# Shaping a minibinder against a helical face of a sigma factor

A tyrosine stands out on the helical face of this target, an aromatic ring in a site otherwise rich in isoleucine, arginine, lysine and glutamine. The protein is a sigma-70 family RNA polymerase sigma factor from Planococcaceae, and the binder was a helical miniprotein of 72 residues. Every structure and every effect on binding described here was predicted by computer, and none was measured.

Target sequence: MLTNRQLRRLARHDERLLPVVIDAYGPWVKAICYRIVAPIAGTSAVEECVNDVFLRIWTKAPTFDGTPEQFKGWVGQVTKSVAIDHYRKVQRQLEREALYANIPETPVEEKDDSFHEQIATLSTIDQHIFKMKYEAGYSSKEIAEQLHLTVASVDNRLSRGRRQLAVTLHPKRRDDDATPIF

Starting binder: SRIAFLSLRRAIMDDIFDADNEEELLEIGESAIEEILENEDDLTDDEKAELISMVVSYVPALSDIFRVQNAQ

Modelled complex:
Amino acid sequence: MLTNRQLRRLARHDERLLPVVIDAYGPWVKAICYRIVAPIAGTSAVEECVNDVFLRIWTKAPTFDGTPEQFKGWVGQVTKSVAIDHYRKVQRQLEREALYANIPETPVEEKDDSFHEQIATLSTIDQHIFKMKYEAGYSSKEIAEQLHLTVASVDNRLSRGRRQLAVTLHPKRRDDDATPIF
Amino acid sequence: SRIAFLSLRRAIMDDIFDADNEEELLEIGESAIEEILENEDDLTDDEKAELISMVVSYVPALSDIFRVQNAQ
């Protein structure tokens, strides 16, 4: 549970509180998202829901006016709202598909599962930054404005995330600085 | 029919998601089960089972969320 001081820091968008909030509420948020989203959308959709929850908590934290004890209830309400939105998006897609069940589905609907799987090891906010940068084409300045981060923080997170992904793809690569081993 | 199944699923889930408190949520769940079981010809037995399974999964899930919010 966050202290009153930590809650005020979160409301002012102190980035050092991001891992604190995720550590404190992550398992509970994931359990709620799982119960609402997984039955209709499968377990792979749960992580995206969890990421959207923490993004919503981050952006809406300045609007919370209450005690640390009340904050858990508020986190629960944000989680419910986001998870229901995810459920309804999938429900509408399934209804659309059912109405067109006798029309051949195009096989060209390719999911970029490789990109999403590769970034899954990054923190919740860093995954969102990567999607905005590399899928949606936002600049670091646009990302910073939308996520209430500094441009420096966005750039640092992109840099660290690229290094982390490079290690994940090539965990035994040693000589990237001058002489590749082939 | 598939259309009847999807229409009833949407109506039940909208009621469950829009419940304002745990008491209302439980009443909605009970009414939904009755409506599913009273469906004579629009739903197959498998479709009824799927809808009932959905209600008994989601009602407790959302009830747990209300209890945490009220306990503070």

At the start, the binder met the target with helices 1 and 3. Its Met13, Phe17 and Tyr58 gathered around that tyrosine, the target's Tyr87. Its Leu62, Ile65 and Val68 lay along a stretch that included the target's Trp28, Ile32, Ile36 and Lys80, and salt bridges reached the target's Arg35, Arg88 and Glu95. Each variant was made from the best design so far and compared with it. All mutations were in the binder.

## The polar edges of the interface

The first variant, Q69F, was expected to leave affinity about the same. Near the end of helix 3, the binder's Gln69 had rested on the target's Gly73 and hydrogen-bonded to its Gln77. Phenylalanine cannot form that bond, but its ring lay against the target's Gly76 and Gln77, so added packing may have offset the polar loss. The binder's Phe17 also slipped off the target's Arg88. The starting design was kept.

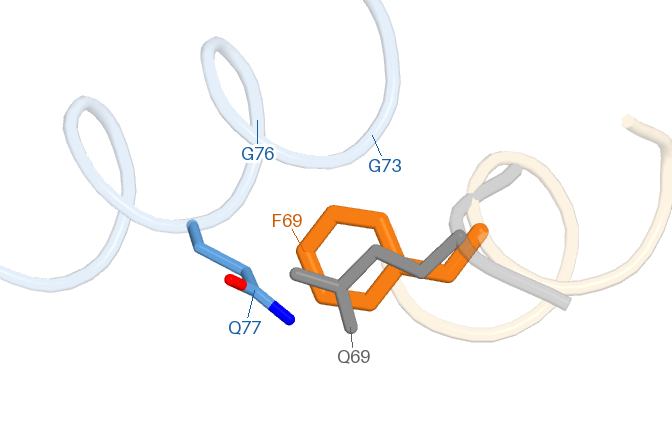
Q69F beside the target's Gly73, Gly76 and Gln77, with the old side chain in gray, the new one in orange and target residues in blue. In every panel, a dashed line is a polar contact in that particular model; the text goes by what most predictions agree on, which may be fewer bonds.

R10H+D18A, both in helix 1, was expected to reduce affinity. The binder's Arg10 had packed against the target's Gln91 and formed a salt bridge with Glu95, whereas the shorter, mostly uncharged histidine only grazed them. The binder's Asp18 had paired with the target's Arg88, and alanine found no lasting partner. Lost charge pairing was a likely cause, although the cost could not be divided between the mutations. Neither was retained.

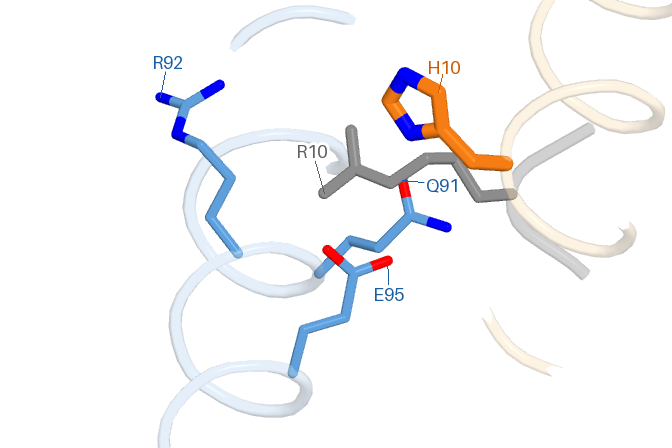
R10H near the target's Gln91, Arg92 and Glu95.

## Around the target's Lys80 and Arg35

With L62K, the design was expected to be a much weaker binder. Leu62, on the binder's helix 3, had packed against the target's Ile36 and Lys80. No reliable binding pose emerged for the variant, so its contacts could not be read. A plausible inference was that the new positive charge was repelled by the target's Lys80. The mutation was discarded.

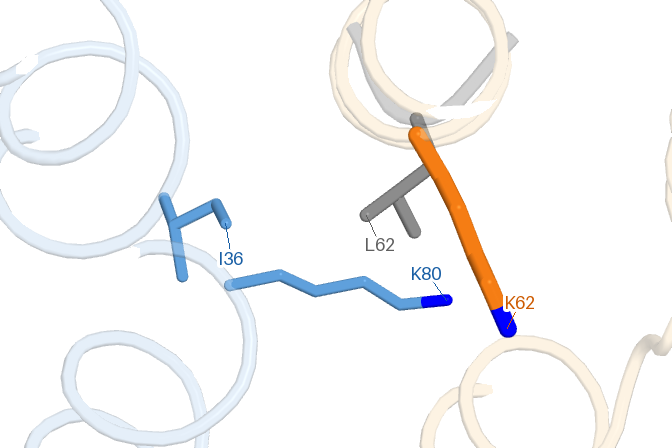
L62K near the target's Ile36 and Lys80, with the variant laid onto the earlier design's pose.

P60S was expected to enhance affinity. The binder's Pro60 had only brushed the target's Arg35, while serine formed a hydrogen bond with it. A small hydroxyl group suits an arginine neighbor, and replacing proline also restores a backbone amide that can steady a helix. Either effect may have helped, even though the binder's Phe17 lost its packing on the target's Arg88. This variant became the best design so far.

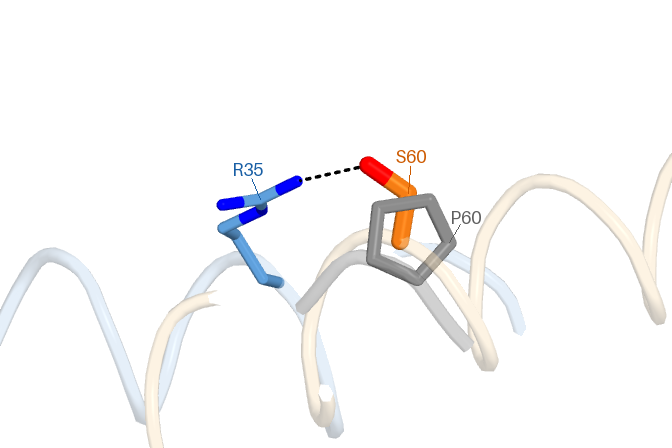
P60S beside the target's Arg35.

No clear change in affinity was expected from M54Y+Q72K. In helix 3, the binder's Met54 had made only glancing contact with the target's Tyr87, and the new tyrosine both packed on that ring and hydrogen-bonded to it. At the binder's tail, Gln72 had skimmed the target's Glu69, Lys72 and Gly73, while lysine held no persistent contact. The mutations might have cancelled, or each might have mattered little. The P60S design remained in place.

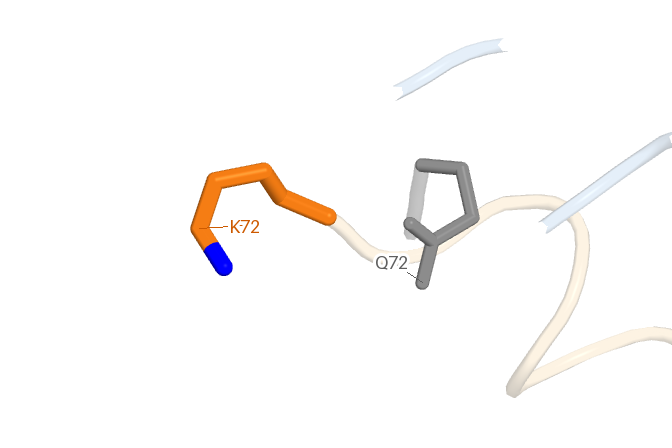
Q72K, with the old binder laid onto the new pose and no target residue close enough to be drawn.

The variant R2Y+A61K was expected to reduce affinity sharply. At the start of the binder's helix 1, Tyr2 packed on the target's Ala98, which Arg2 had hardly reached, and the binder's Ile3 picked up the target's Leu99. In helix 3, Lys61 packed on the target's Arg35 as Ala61 had, but the binder's Ser60 lost its hydrogen bond to that arginine. The binder's Leu62 also shifted from the target's Lys80 to Ile36. A long cation crowding Arg35 was a reasonable suspect, though A61K was never tried alone. Both mutations were dropped.

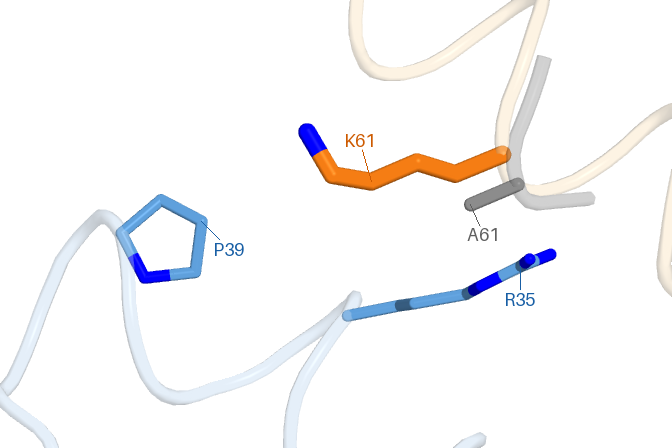
A61K near the target's Arg35 and Pro39.

N39A+L62E was expected to give a stronger binder. Position 39, in the binder's helix 2, had no stable contact with the target as either asparagine or alanine. The binder's Glu62 kept the packing that leucine had made on the target's Lys80 and added a salt bridge to it. Charge complementarity would explain both this result and the earlier one with lysine, although a contribution from N39A could not be excluded.

The contacts of helix 1 changed too. The binder's Leu6 gained a backbone hydrogen bond with the target's Gln91 and packing on Leu94, and the binder's Arg9 reached the target's Ile40. Meanwhile the binder's Arg10 stopped packing on Gln91, and its Asp18 lost the salt bridge to the target's Arg88. Both mutations joined P60S in the best design so far.

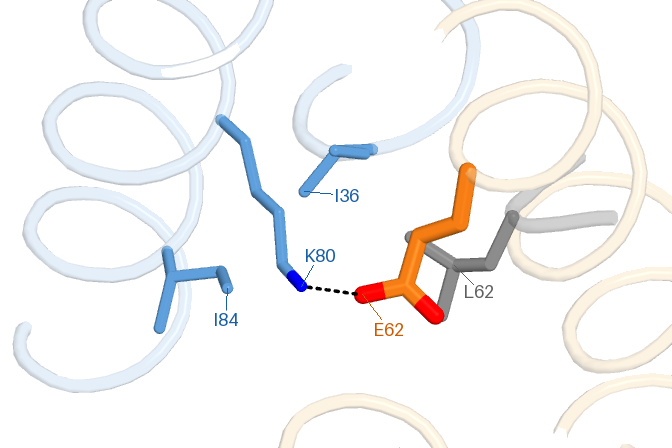
L62E among the target's Ile36, Lys80 and Ile84.

## On either side of the target's Tyr87

Y58H was expected to bind about as well as the best design so far. In helix 3, the binder's Tyr58 had packed on the target's Arg35, Ile36, Pro39 and Tyr87 and hydrogen-bonded to the backbone of Ile36. The smaller histidine kept that bond and the packing on Ile36 and Tyr87. The binder's Met54 and Ala61 gained contact with the target's Tyr87 and Ile32, respectively, while helix 1 lost its hydrogen bonds to the target's Gln91 and its packing on Leu94. Gains and losses apparently balanced, and tyrosine stayed.

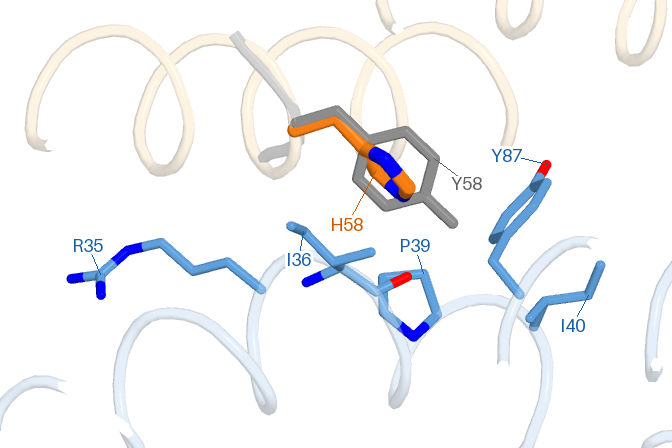
Y58H amid the target's Arg35, Ile36, Pro39, Ile40 and Tyr87.

Affinity was expected to hold roughly steady with L6V. Like leucine, the binder's Val6 made a backbone hydrogen bond with the target's Gln91 and packed on Glu95, but it no longer reached Leu94. The binder's Ile3 gained contact with the target's Ala98, and its Met54 lost the target's Ile40. A somewhat shorter hydrophobic side chain thus seemed adequate here. With no advantage predicted, Leu6 was kept.

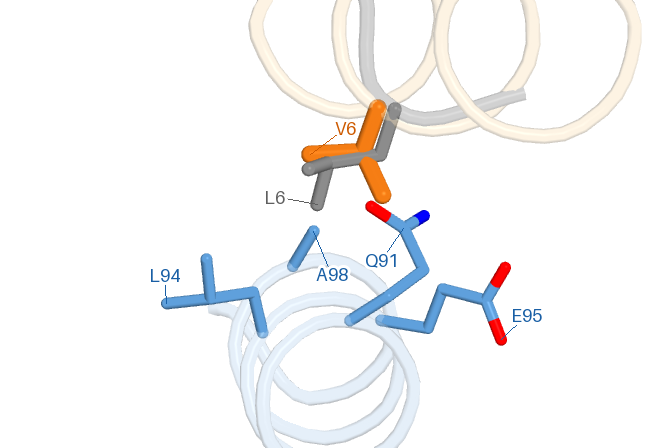
L6V near the target's Gln91, Leu94, Glu95 and Ala98.

M54Y, this time on its own, was expected to make a weaker binder. By now the binder's Met54 packed on the target's Pro39 and Ile40. Tyrosine kept Pro39 and hydrogen-bonded to its backbone, but lost Ile40 and did not engage Tyr87 as it had in the earlier double mutant. A flexible methionine probably fitted this nonpolar patch better than a rigid ring. The earlier neutral result came with Q72K and in a design where methionine was little engaged, so the cost seemed to depend on context. Met54 was retained.

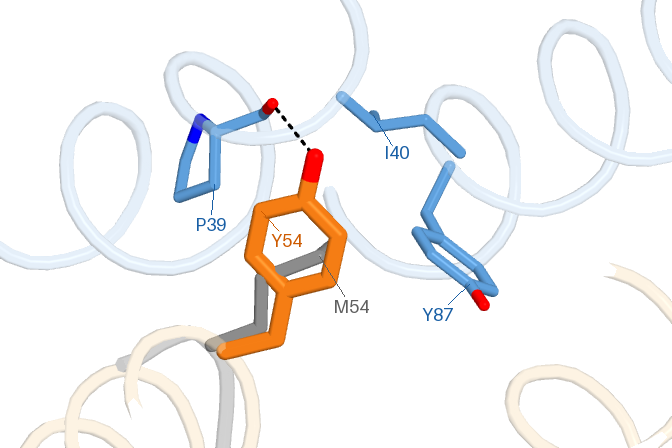
M54Y near the target's Pro39, Ile40 and Tyr87.

## Along the lengths of helices 1 and 3

Q69E was expected to have little effect on affinity. The binder's Gln69 had packed on the target's Gly73 and hydrogen-bonded to both its backbone and Gln77. Glutamate gave up Gly73 but kept a hydrogen bond to Gln77 and packed against it. The new charge formed no salt bridge, which may be why it brought no benefit. The mutation was not adopted.

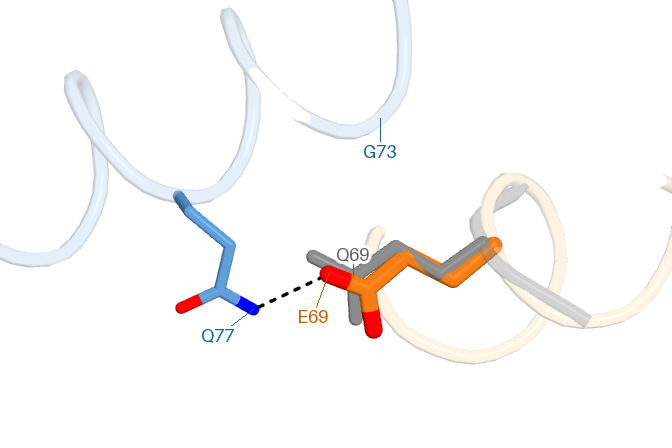
Q69E beside the target's Gly73 and Gln77.

A large reduction in affinity was expected from L6A+M13Q. The binder's Leu6 had lain against the target's Leu94 and Glu95, with a backbone hydrogen bond to Gln91, and its Met13 had packed on the target's Tyr87. The variant could not be placed on the target with confidence. Trimming one hydrophobic side chain and making another polar may have stripped too much greasy surface from helix 1. The tolerance of valine at position 6 did not settle whether alanine or Gln13 was responsible. The pair was set aside.

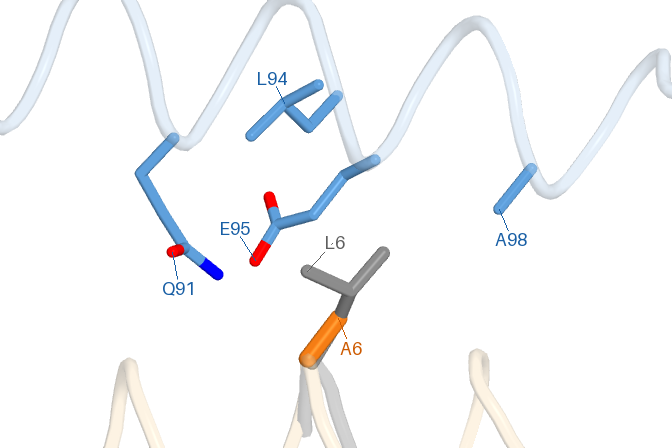
L6A near the target's Gln91, Leu94, Glu95 and Ala98, with the variant laid onto the earlier design's pose.

F17Y was expected to be a far weaker binder. In helix 1, the binder's Phe17 had packed on the target's Ile84 and Tyr87 and made a backbone hydrogen bond with Lys80. Tyrosine kept only the packing on Ile84. The disturbance spread to helix 3, where the binder's Met54 lost the target's Ile40 and its Tyr58 lost the target's Arg35. The added hydroxyl probably had neither room nor a partner in this nonpolar spot. Phenylalanine remained.

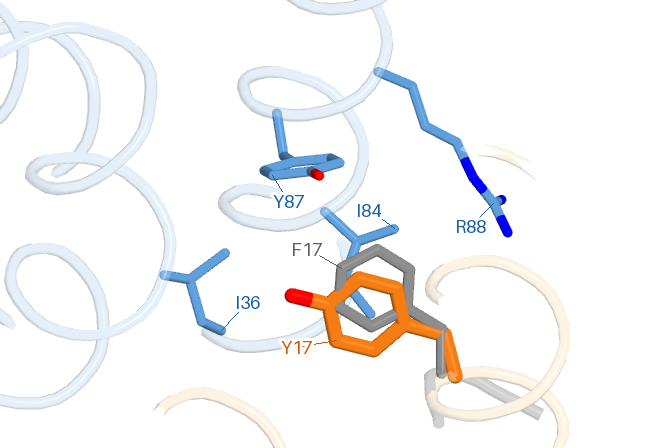
F17Y among the target's Ile36, Ile84, Tyr87 and Arg88.

For A11D, affinity was expected to be essentially unchanged. Neither alanine nor aspartate at this position in the binder's helix 1 kept any contact with the target, so the charge presumably had little to interact with across the interface. The best design so far was unaltered.

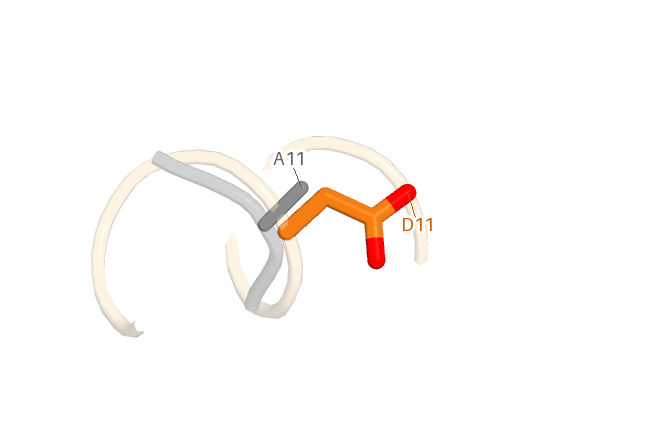
A11D, with no target residue close enough to be drawn.

Q69M was expected to be neither a stronger nor a weaker binder. Methionine replaced the hydrogen bonds of the binder's Gln69 with packing on the target's Gly73 and Gln77, and the binder's Arg10 gained packing on the target's Glu95. Aromatic, acidic and aliphatic replacements had now all fared alike, suggesting a permissive position at the rim. Glutamine was kept.

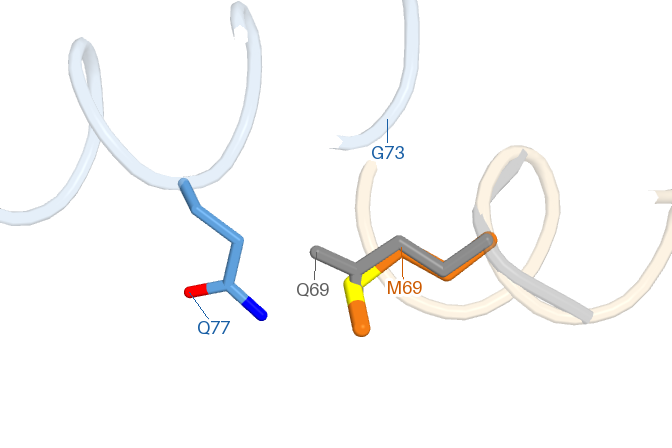
Q69M beside the target's Gly73 and Gln77.

I65T was expected to reduce affinity greatly. The binder's Ile65, in helix 3, had packed on the target's Ile32, Gly76 and Lys80. Threonine lost all of this and hydrogen-bonded to the target's Arg35 instead. The binder's Phe17 gained the target's Ile36, but its Leu6 came away from the target's Gln91 and Leu94, and its Arg9 from Ile40. A new hydrogen bond apparently could not repay the loss of a hydrophobic anchor, and the mutation was rejected.

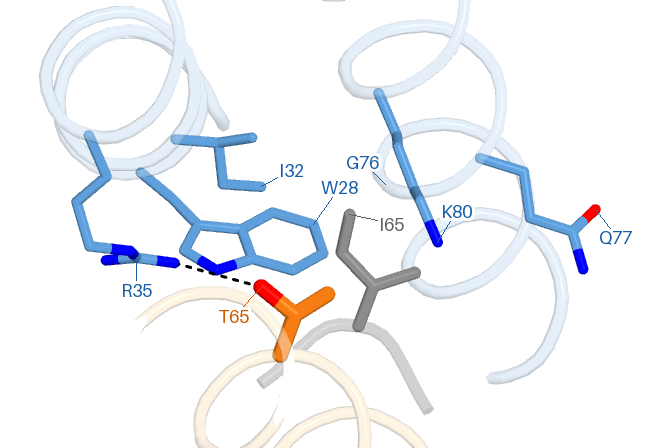
I65T among the target's Trp28, Ile32, Arg35, Gly76, Gln77 and Lys80.

Y58T was expected to enhance affinity. The binder's Thr58 only grazed the target's Arg35 and Ile36, giving up tyrosine's broad packing and its hydrogen bond to the Ile36 backbone. Its own contacts therefore did not explain the result. Along helix 3, however, the binder's Met54 gained the target's Tyr87, its Ala61 gained Ile32 and its Ile65 gained Trp28. Removing the ring may have let the helix seat more closely. Histidine had allowed some of the same gains, but with losses in helix 1 that threonine avoided. The mutation was carried forward.

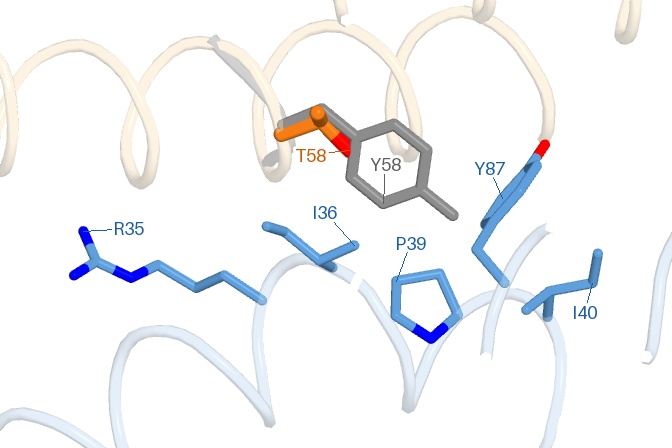
Y58T amid the target's Arg35, Ile36, Pro39, Ile40 and Tyr87.

## The complete interface

The best design overall carried N39A+Y58T+P60S+L62E. It was expected to be a much stronger binder than the starting design, and its interface was modelled with confidence.

Final binder: SRIAFLSLRRAIMDDIFDADNEEELLEIGESAIEEILEAEDDLTDDEKAELISMVVSTVSAESDIFRVQNAQ

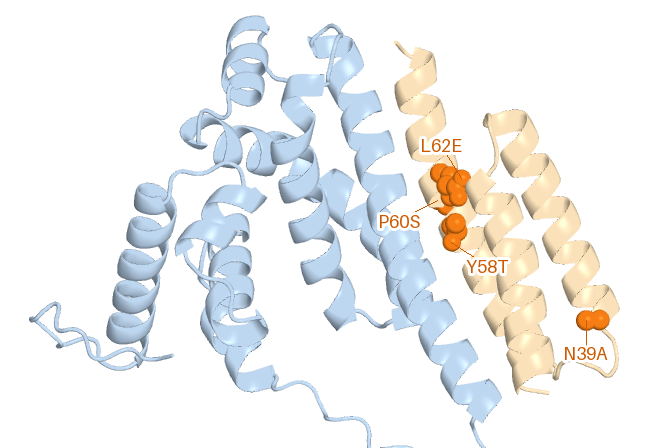
The final complex, with the target in pale blue, the binder in pale orange and the side chains that differ from the start as orange spheres.

The predictions favored hydrophobic anchors on both contact helices: the binder's Phe17 against the target's Ile84 and Tyr87, and its Ile65 against Trp28, Ile32, Gly76 and Lys80. Hydroxyl-bearing replacements at either position were strongly disfavored. The binder's Met54 suited the target's Pro39 and Ile40 better than tyrosine did, and leucine or valine served at binder position 6. The binder's Met13 on the target's Tyr87 also seemed worth preserving, though it was changed only in combination.

Around these anchors, the predictions favored partners for the target's charges, with the binder's Glu62 facing Lys80 and its Ser60 facing Arg35. The final model also paired the binder's Arg10, Asp14 and Asp64 with the target's Glu95, Arg88 and Arg35, respectively, although none was tested alone. Binder positions 11 and 69 tolerated every substitution tried. The predictions argued against lysine at binder position 62, and less certainly at 61. At position 58 they preferred a small threonine to an aromatic ring, apparently because it let the rest of helix 3 pack against the target.